# Interface replacements in an antibody Fv against a Sel1 repeat protein

The starting design was an antibody Fv modelled against a largely helical surface of a Sel1 repeat protein from Pseudomonadota. All structures and shifts in binding were computed, and none was checked by experiment.

Target sequence: MVNDARGRAMVNLAEVAPLICVPLNREDLDFLVKADAGSADAQNDIGQLFSNAGKPKIALYWLEQAARQGHADAMQWLGRCYIGGEGVPKNKNIGFMWIAKAAAHGHVIAQAQMQDSFTFRLQQV

Starting design: VH: QVQLVQSGAEVKKPGASVKVSCKAFGYTFTDYYMHWVRQAPGQGLEWVGWIFPGSGSTRYAQKFQGRVTMTRDTSISTAYMELSRLRSDDTAVYYCARADYLSIGTLDSWGQGTMVTVSS VL: DIQMTQSPSSVSASVGDRVTIACQASQYIRYALNWYQQRPGKAPQLLIYKASRLQSGVPSRFSGSGSGTDFTLTINSLQPEDFATYYCQQAYSLPLTFGGGTKLEIK

Predicted complex (target, then binder):
Amino acid sequence: MVNDARGRAMVNLAEVAPLICVPLNREDLDFLVKADAGSADAQNDIGQLFSNAGKPKIALYWLEQAARQGHADAMQWLGRCYIGGEGVPKNKNIGFMWIAKAAAHGHVIAQAQMQDSFTFRLQQV
Amino acid sequence: QVQLVQSGAEVKKPGASVKVSCKAFGYTFTDYYMHWVRQAPGQGLEWVGWIFPGSGSTRYAQKFQGRVTMTRDTSISTAYMELSRLRSDDTAVYYCARADYLSIGTLDSWGQGTMVTVSS
Amino acid sequence: DIQMTQSPSSVSASVGDRVTIACQASQYIRYALNWYQQRPGKAPQLLIYKASRLQSGVPSRFSGSGSGTDFTLTINSLQPEDFATYYCQQAYSLPLTFGGGTKLEIK
Repeated sequence: MVNDARGRAMVNLAEVAPLICVPLNREDLDFLVKADAGSADAQNDIGQLFSNAGKPKIALYWLEQAARQGHADAMQWLGRCYIGGEGVPKNKNIGFMWIAKAAAHGHVIAQAQMQDSFTFRLQQV
Repeated sequence: QVQLVQSGAEVKKPGASVKVSCKAFGYTFTDYYMHWVRQAPGQGLEWVGWIFPGSGSTRYAQKFQGRVTMTRDTSISTAYMELSRLRSDDTAVYYCARADYLSIGTLDSWGQGTMVTVSS
Repeated sequence: DIQMTQSPSSVSASVGDRVTIACQASQYIRYALNWYQQRPGKAPQLLIYKASRLQSGVPSRFSGSGSGTDFTLTINSLQPEDFATYYCQQAYSLPLTFGGGTKLEIK
């Protein structure tokens, strides 16, 4: 059995099949296999695919895996989910923590968001 | 309903400056990014930069760095773009467009455009 | 900078036709692609964001697909008001960049 960096067993397609209510082509399935094997790029790609398909809880699972490996795009996307409440209850503190991590990893959009985050947070009631 | 209303057309000579205004209606001006995008006659769209009215922070495309200044007056919900040392190839329609904080690059509402003509 | 390439640059079609417009990014932009419609003499209007999501008020005959670098805008059952220029735009990185546009003309 091959485990990811956290010792989690490789994803079994039978375990994820009930959660896949989205039409997936061959390339998407290839990404799912790579994501299960621990590829942060594939985890981010699959996470964003599920987010775009209106499956935010499934998306968060994969985005969290990629973000924990330091994937800047996944960190930025995950931060947006917490700020906007997509798939989780809104939590600006957690959301901006992830945006800040993405910015520290060179994410250009996250760097811009952090520049304005203090003012934006103060304006919200 | 969101509306962005821009100042009227301008005719300028090379070397002059122009300042275009964009007044926002129907939303909280300080919560959204304001972009400026230009379109030369018969040509495509070119991003100039943005301002976040809440903080006043700006980002400019490198092509315009040193010649463009974006400002705002939050008391009248108005953004401004000033372009200096005008050249004939600055002739274009200049649009303001807003973007949500969470989707900074998605321009969901546009002003009607301001024609700026630079000719001798 | 991320270059956006649209094809075709123009297309002629009749009312009722199905039209497909392609957009290619010079690097992976995931789903960070927007489509705009610009009618003659008017400002652009957002049609589609995040590659496939319709902006509020956009008719369902418009659809977007793709991810990564290759994207498509499809207009099913073309209407007279759809004759316009269409632009793709990436929202992945700065500077924001647009495709060269596709002019859709009545045949």

With each chain numbered sequentially, heavy-chain Tyr33, Phe52, Ser55 and Ser57 surrounded target Asp116, while heavy-chain Tyr101 lay against target Phe96, Gln113 and Phe120. The light chain reached target Asp45, Asn52, Asp73 and Val108. This design was the first template, the running best against which variants were compared.

## 1. Light-chain p.Leu94Trp

Light-chain p.Leu94Trp in CDR-L3 ranked about level with the template and was not kept. Tryptophan retained leucine's contacts with target Val108 and Ile109 and added Ala112, suggesting that leucine already covered this hydrophobic patch adequately.

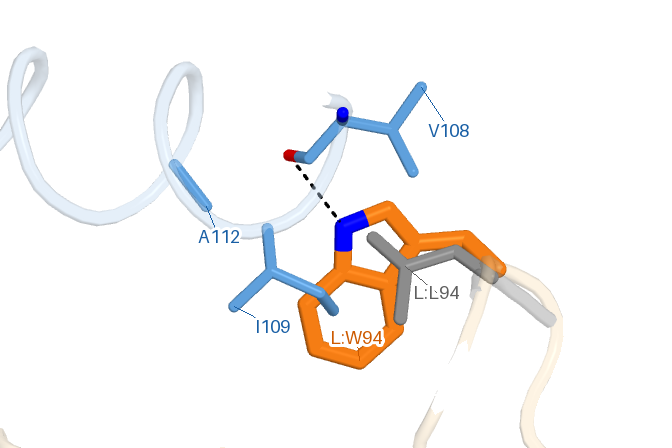
Light-chain p.Leu94Trp, with the old side chain gray, the new one orange, and target Val108, Ile109 and Ala112 blue. In every panel, a dashed line is a polar contact in that particular model; the text counts only contacts that most of the models share.

## 2. Heavy-chain p.Thr30Ile and p.Tyr101Trp

Heavy-chain p.Thr30Ile with p.Tyr101Trp ranked worse. In the template, the Thr30 backbone in CDR-H1 hydrogen-bonded to target Gln123, and Tyr101 in CDR-H3 to target Gln113. Tryptophan may have fitted poorly, but the variant could not be placed reliably and neither replacement could be singled out.

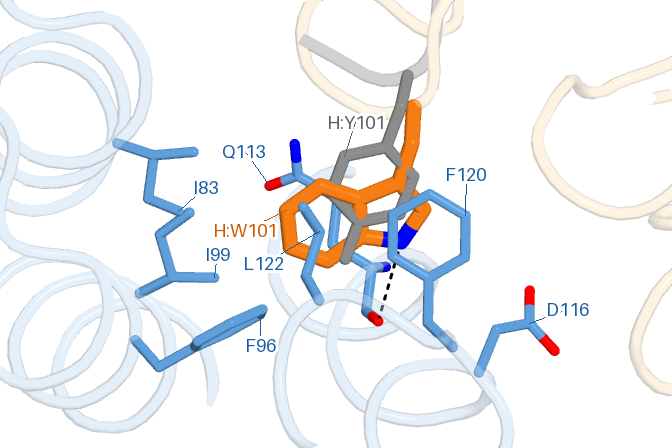
Heavy-chain p.Tyr101Trp with target Phe96, Gln113 and Phe120.

## 3. Heavy-chain p.Arg59Glu

Heavy-chain p.Arg59Glu in CDR-H2 underperformed in silico. Arginine had grazed target Val108, Ala112 and Gln115; glutamate brushed only Gln115, and heavy-chain Tyr101 lost contact with target Asp116. Added negative charge may have been unwelcome near that aspartate.

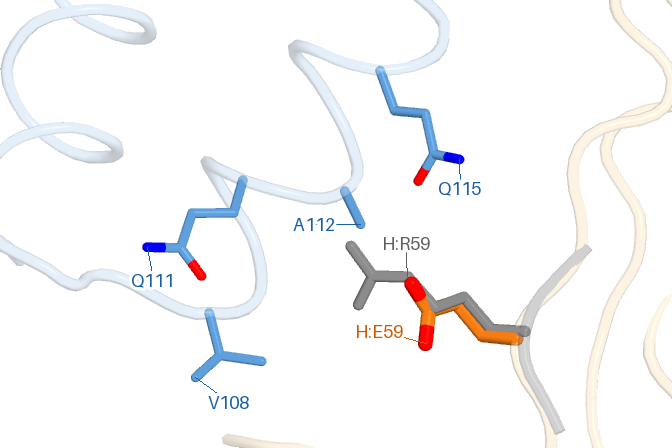
Heavy-chain p.Arg59Glu with target Val108, Ala112 and Gln115.

## 4. Heavy-chain p.Tyr101Phe and p.Leu102Tyr

Combining heavy-chain p.Tyr101Phe and p.Leu102Tyr made binding far less likely, by the model. No dependable pose emerged. Phenylalanine lacked the hydroxyl that had bonded to the target Gln113 backbone, and tyrosine may have crowded target Ile83, where leucine had rested.

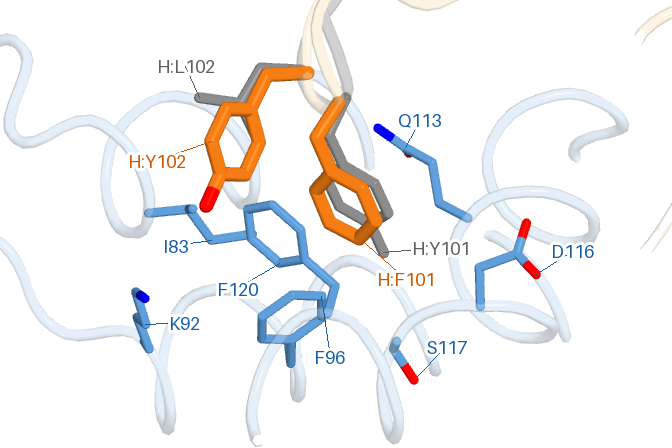
Heavy-chain p.Tyr101Phe and p.Leu102Tyr laid onto the template's pose, with target Ile83, Phe96 and Gln113.

## 5. Heavy-chain p.Phe52Ser and p.Ser55Arg

The heavy-chain CDR-H2 pair p.Phe52Ser and p.Ser55Arg ranked far lower. Phe52 had covered target Asp116 and Phe120, and Ser55 had hydrogen-bonded to Asp116. The new geometry was uncertain, but lost aromatic packing and arginine's bulk were both plausible causes.

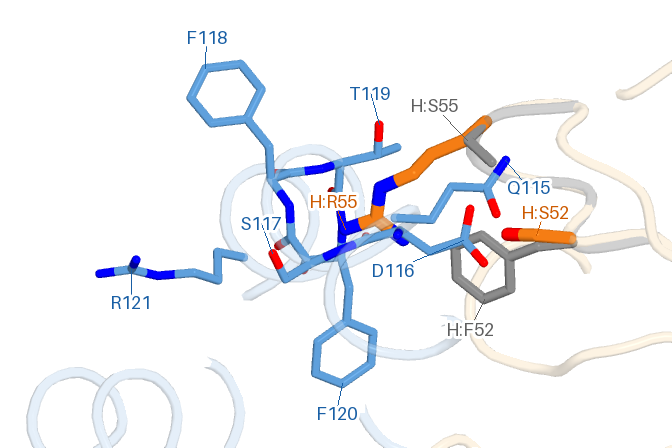
Heavy-chain p.Phe52Ser and p.Ser55Arg laid onto the template's pose, with target Asp116, Thr119 and Phe120.

## 6. Heavy-chain p.Ser103Asp

Heavy-chain p.Ser103Asp in CDR-H3 ranked better, and this design became the template. Serine had scarcely reached target Arg80, whereas aspartate formed a salt bridge with it. Pairing that positive charge probably explained the gain.

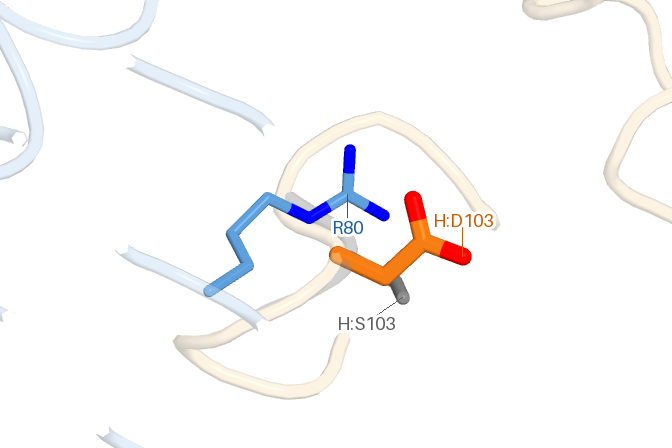
Heavy-chain p.Ser103Asp with target Arg80.

## 7. Light-chain p.Arg30Tyr and p.Arg53Thr

Light-chain p.Arg30Tyr with p.Arg53Thr outperformed the template in silico, and both were carried forward. In CDR-L1, Tyr30 gave up a salt bridge to target Asp45 but lay against Asn44, Asp45 and Gln48 and hydrogen-bonded to His71. In CDR-L2, Thr53 lost arginine's bonds to target Ser51, Asn52 and Glu86. A close approach of like charges between light-chain Lys50 and target Arg80 also disappeared, perhaps offsetting these losses. Neither replacement could be credited alone.

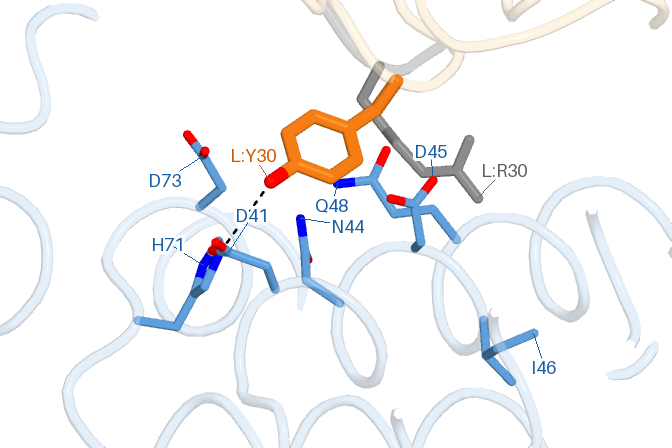
Light-chain p.Arg30Tyr with target Asn44, Asp45, Gln48 and His71.

## 8. Heavy-chain p.Gly54Asp and p.Leu102Trp

Together, heavy-chain p.Gly54Asp and p.Leu102Trp were expected to hurt greatly. Gly54 in CDR-H2 had skimmed target Thr119 and Gln123, while Leu102 had contacted target Arg80 and Ile83. Either larger residue might have disturbed its loop, but no reliable structure showed how.

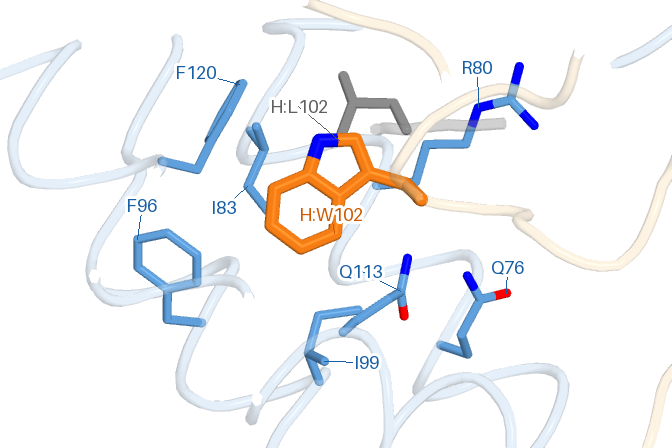
Heavy-chain p.Leu102Trp with target Arg80, Ile83 and Phe96.

## 9. Heavy-chain p.Ser55Asp and p.Tyr101Phe

The design carrying heavy-chain p.Ser55Asp and p.Tyr101Phe ranked far worse. Its placement was unresolved. Aspartate could have repelled target Asp116, serine's former partner, while phenylalanine again removed the hydroxyl directed at target Gln113.

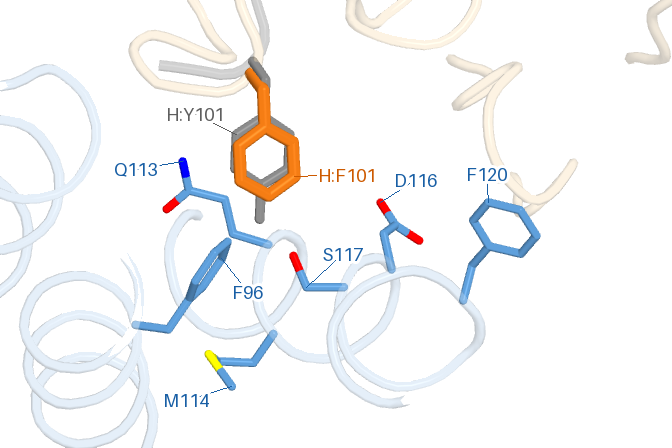
Heavy-chain p.Tyr101Phe with target Phe96, Gln113 and Phe120.

## 10. Heavy-chain p.Tyr33Phe and p.Tyr101Asp

Heavy-chain p.Tyr33Phe plus p.Tyr101Asp underperformed severely in silico. The first removed a CDR-H1 hydroxyl that had bonded to target Asp116; the second substituted a charge for the ring beside target Phe96 and Phe120. Both losses were plausible causes, although the pose was too uncertain to confirm either.

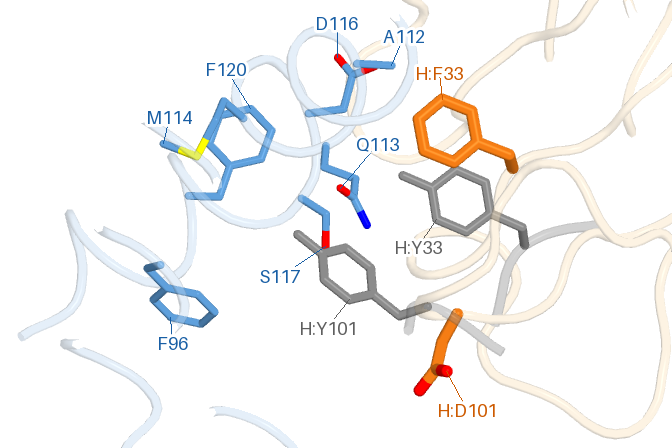
Heavy-chain p.Tyr33Phe and p.Tyr101Asp with target Phe96, Asp116 and Phe120.

## 11. Light-chain p.Thr53Val and p.Tyr92Arg

With light-chain p.Thr53Val and p.Tyr92Arg, the design ranked higher and became the template. Valine settled against target Asn52, which threonine had only brushed. In CDR-L3, arginine exchanged tyrosine's hydrogen bond to target Asp73 for a salt bridge and also reached His107. Closer packing and charge pairing may both have contributed.

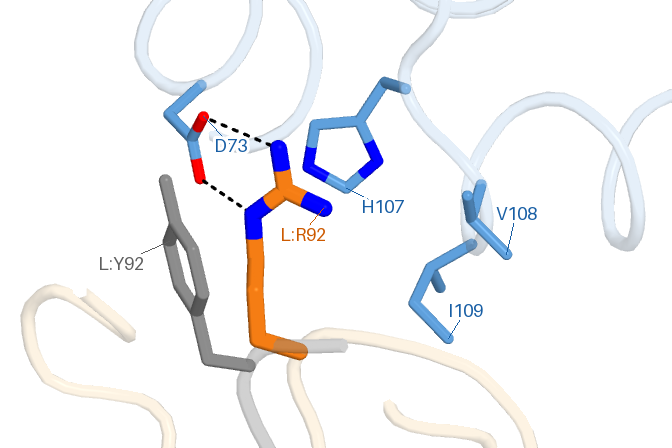
Light-chain p.Tyr92Arg with target Asp73 and His107.

## 12. Light-chain p.Arg92Asn

Light-chain p.Arg92Asn was far less likely to bind, by the model. The shorter, neutral asparagine lost the salt bridge to target Asp73 and the contact with His107. New hydrogen bonds from light-chain Tyr30 to target Asp41 and His71 evidently did not compensate, supporting a major role for Arg92 in this template.

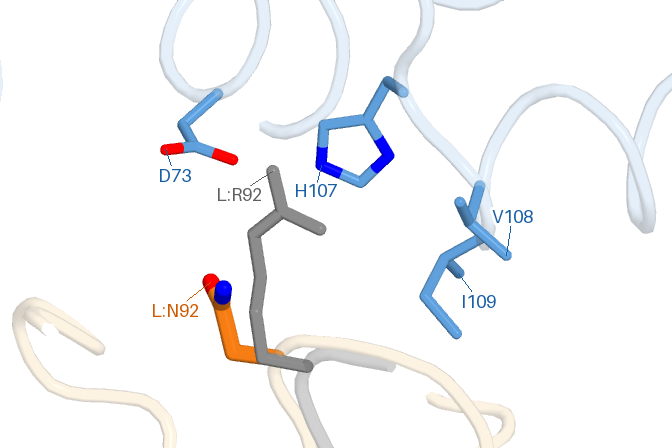
Light-chain p.Arg92Asn with target Asp73, His107 and Ile109.

## 13. Heavy-chain p.Ser55Lys and p.Leu102Trp

Heavy-chain p.Ser55Lys with p.Leu102Trp ranked much lower. Tryptophan preserved leucine's contacts, but lysine hydrogen-bonded to the target Gln115 backbone instead of Asp116. Heavy-chain Thr30 and Asp31 also lost their bonds to target Gln123, suggesting that added bulk at either site had shifted the interface.

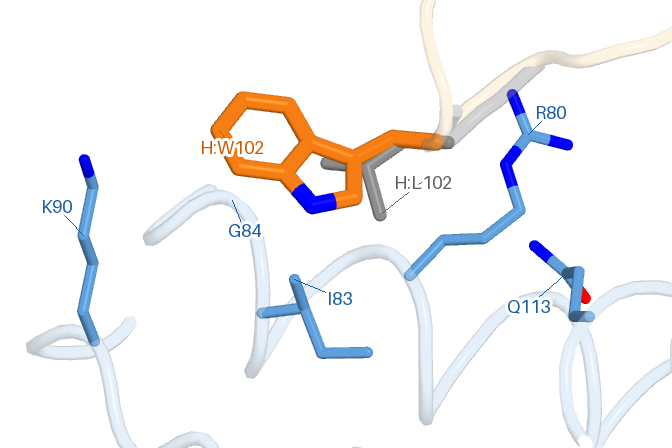
Heavy-chain p.Leu102Trp with target Arg80, Ile83 and Gly84.

## 14. Heavy-chain p.Tyr101Met

Heavy-chain p.Tyr101Met was expected to hurt. Methionine still touched target Phe96 and Phe120, and its backbone still bonded to Gln113. It lost tyrosine's packing against target Gln113 and Asp116 and the side-chain hydrogen bond, so hydrophobicity alone appeared insufficient.

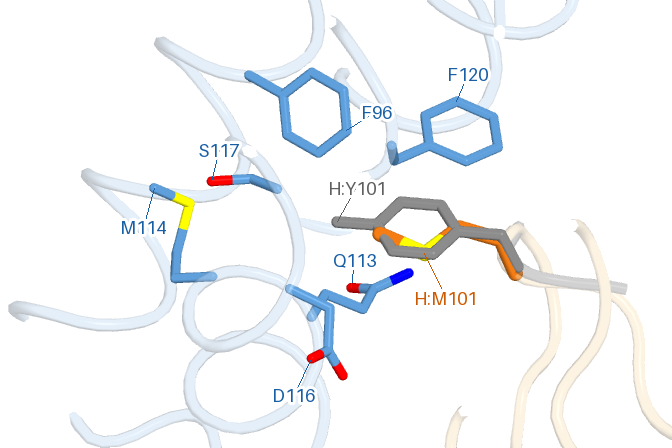
Heavy-chain p.Tyr101Met with target Phe96, Gln113, Asp116 and Phe120.

## 15. Heavy-chain p.Asp31Pro

Heavy-chain p.Asp31Pro in CDR-H1 left the ranking essentially unchanged and was not adopted. Hydrogen bonds from heavy-chain positions 30 and 31 to target Gln123 disappeared, while proline met target Phe120, apparently an even exchange.

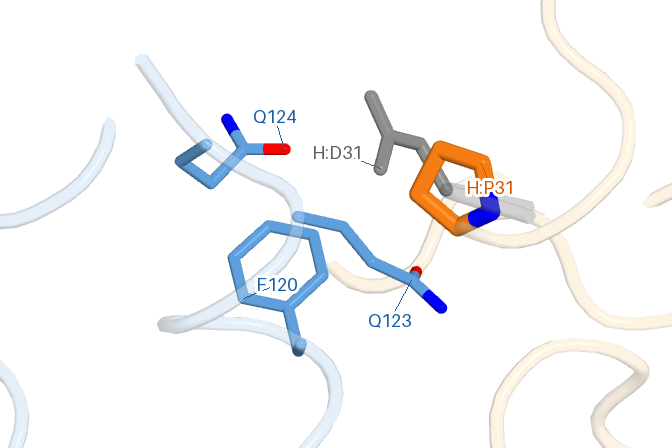
Heavy-chain p.Asp31Pro with target Phe120, Gln123 and Gln124.

## 16. Heavy-chain p.Thr30Tyr and light-chain p.Tyr30Arg

Heavy-chain p.Thr30Tyr with light-chain p.Tyr30Arg ranked on a par with the template, which was retained. The heavy-chain tyrosine kept the backbone bond to target Gln123 and added packing there. The restored light-chain arginine left target His71 and formed salt bridges with Asp41, Asp45 and Asp73, while light-chain Tyr28 lost its bond to target Asp45. The added charge pairs thus came with no net advantage.

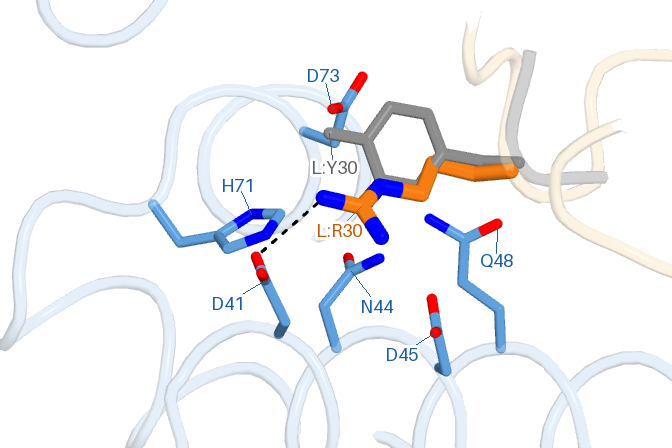
Light-chain p.Tyr30Arg with target Asp41, Asp45, His71 and Asp73.

## 17. Heavy-chain p.Tyr101Arg and light-chain p.Tyr31Phe

Heavy-chain p.Tyr101Arg with light-chain p.Tyr31Phe ranked lower. Arginine retained only the backbone bond to target Gln113, and other heavy-chain contacts with target Thr119, Phe120 and Gln123 were lost. The CDR-L1 phenylalanine kept its packing but could not bond to the target Asp45 backbone. Either replacement could have contributed.

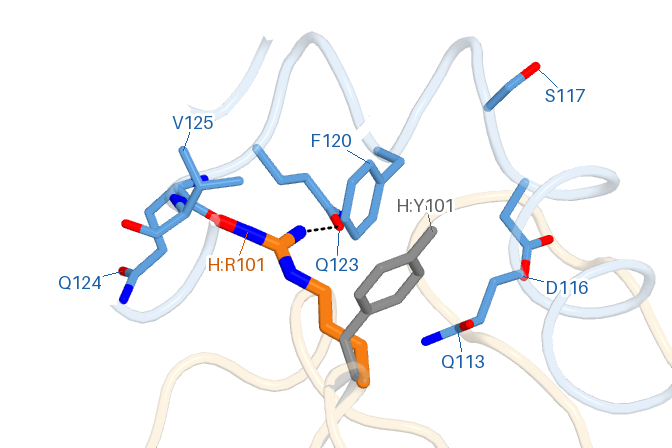
Heavy-chain p.Tyr101Arg with target Gln113, Asp116 and Phe120.

## Final design and interface preferences

Design 11 was the best overall, ranking far above the start with a confidently predicted interface. Relative to the start, it carried heavy-chain p.Ser103Asp and light-chain p.Arg30Tyr, p.Arg53Val and p.Tyr92Arg.

Final design: VH: QVQLVQSGAEVKKPGASVKVSCKAFGYTFTDYYMHWVRQAPGQGLEWVGWIFPGSGSTRYAQKFQGRVTMTRDTSISTAYMELSRLRSDDTAVYYCARADYLDIGTLDSWGQGTMVTVSS VL: DIQMTQSPSSVSASVGDRVTIACQASQYIYYALNWYQQRPGKAPQLLIYKASVLQSGVPSRFSGSGSGTDFTLTINSLQPEDFATYYCQQARSLPLTFGGGTKLEIK

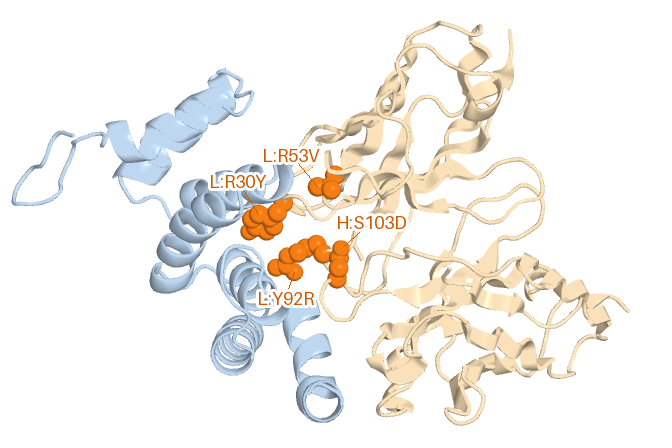
The final complex, with the target pale blue, the binder pale orange and side chains differing from the start as orange spheres.

The predictions favored complementary charges at specific sites: aspartate at heavy-chain 103 for target Arg80, and arginine at light-chain 92 for target Asp73. They also favored tyrosine at heavy-chain 101, whose ring met target Phe96 and Phe120 while its hydroxyl reached Gln113. Around target Asp116, the best designs kept the hydroxyls of heavy-chain Tyr33, Ser55 and Ser57 and the ring of Phe52. Heavy-chain 31 and light-chain 94 tolerated the replacements tried, and light-chain 30 accommodated tyrosine or arginine.

The predictions argued against replacing heavy-chain Tyr101, or placing glutamate at heavy-chain 59 or asparagine at light-chain 92. On evidence from paired replacements only, they also favored avoiding charged side chains at heavy-chain 55 and large aromatics at heavy-chain 102.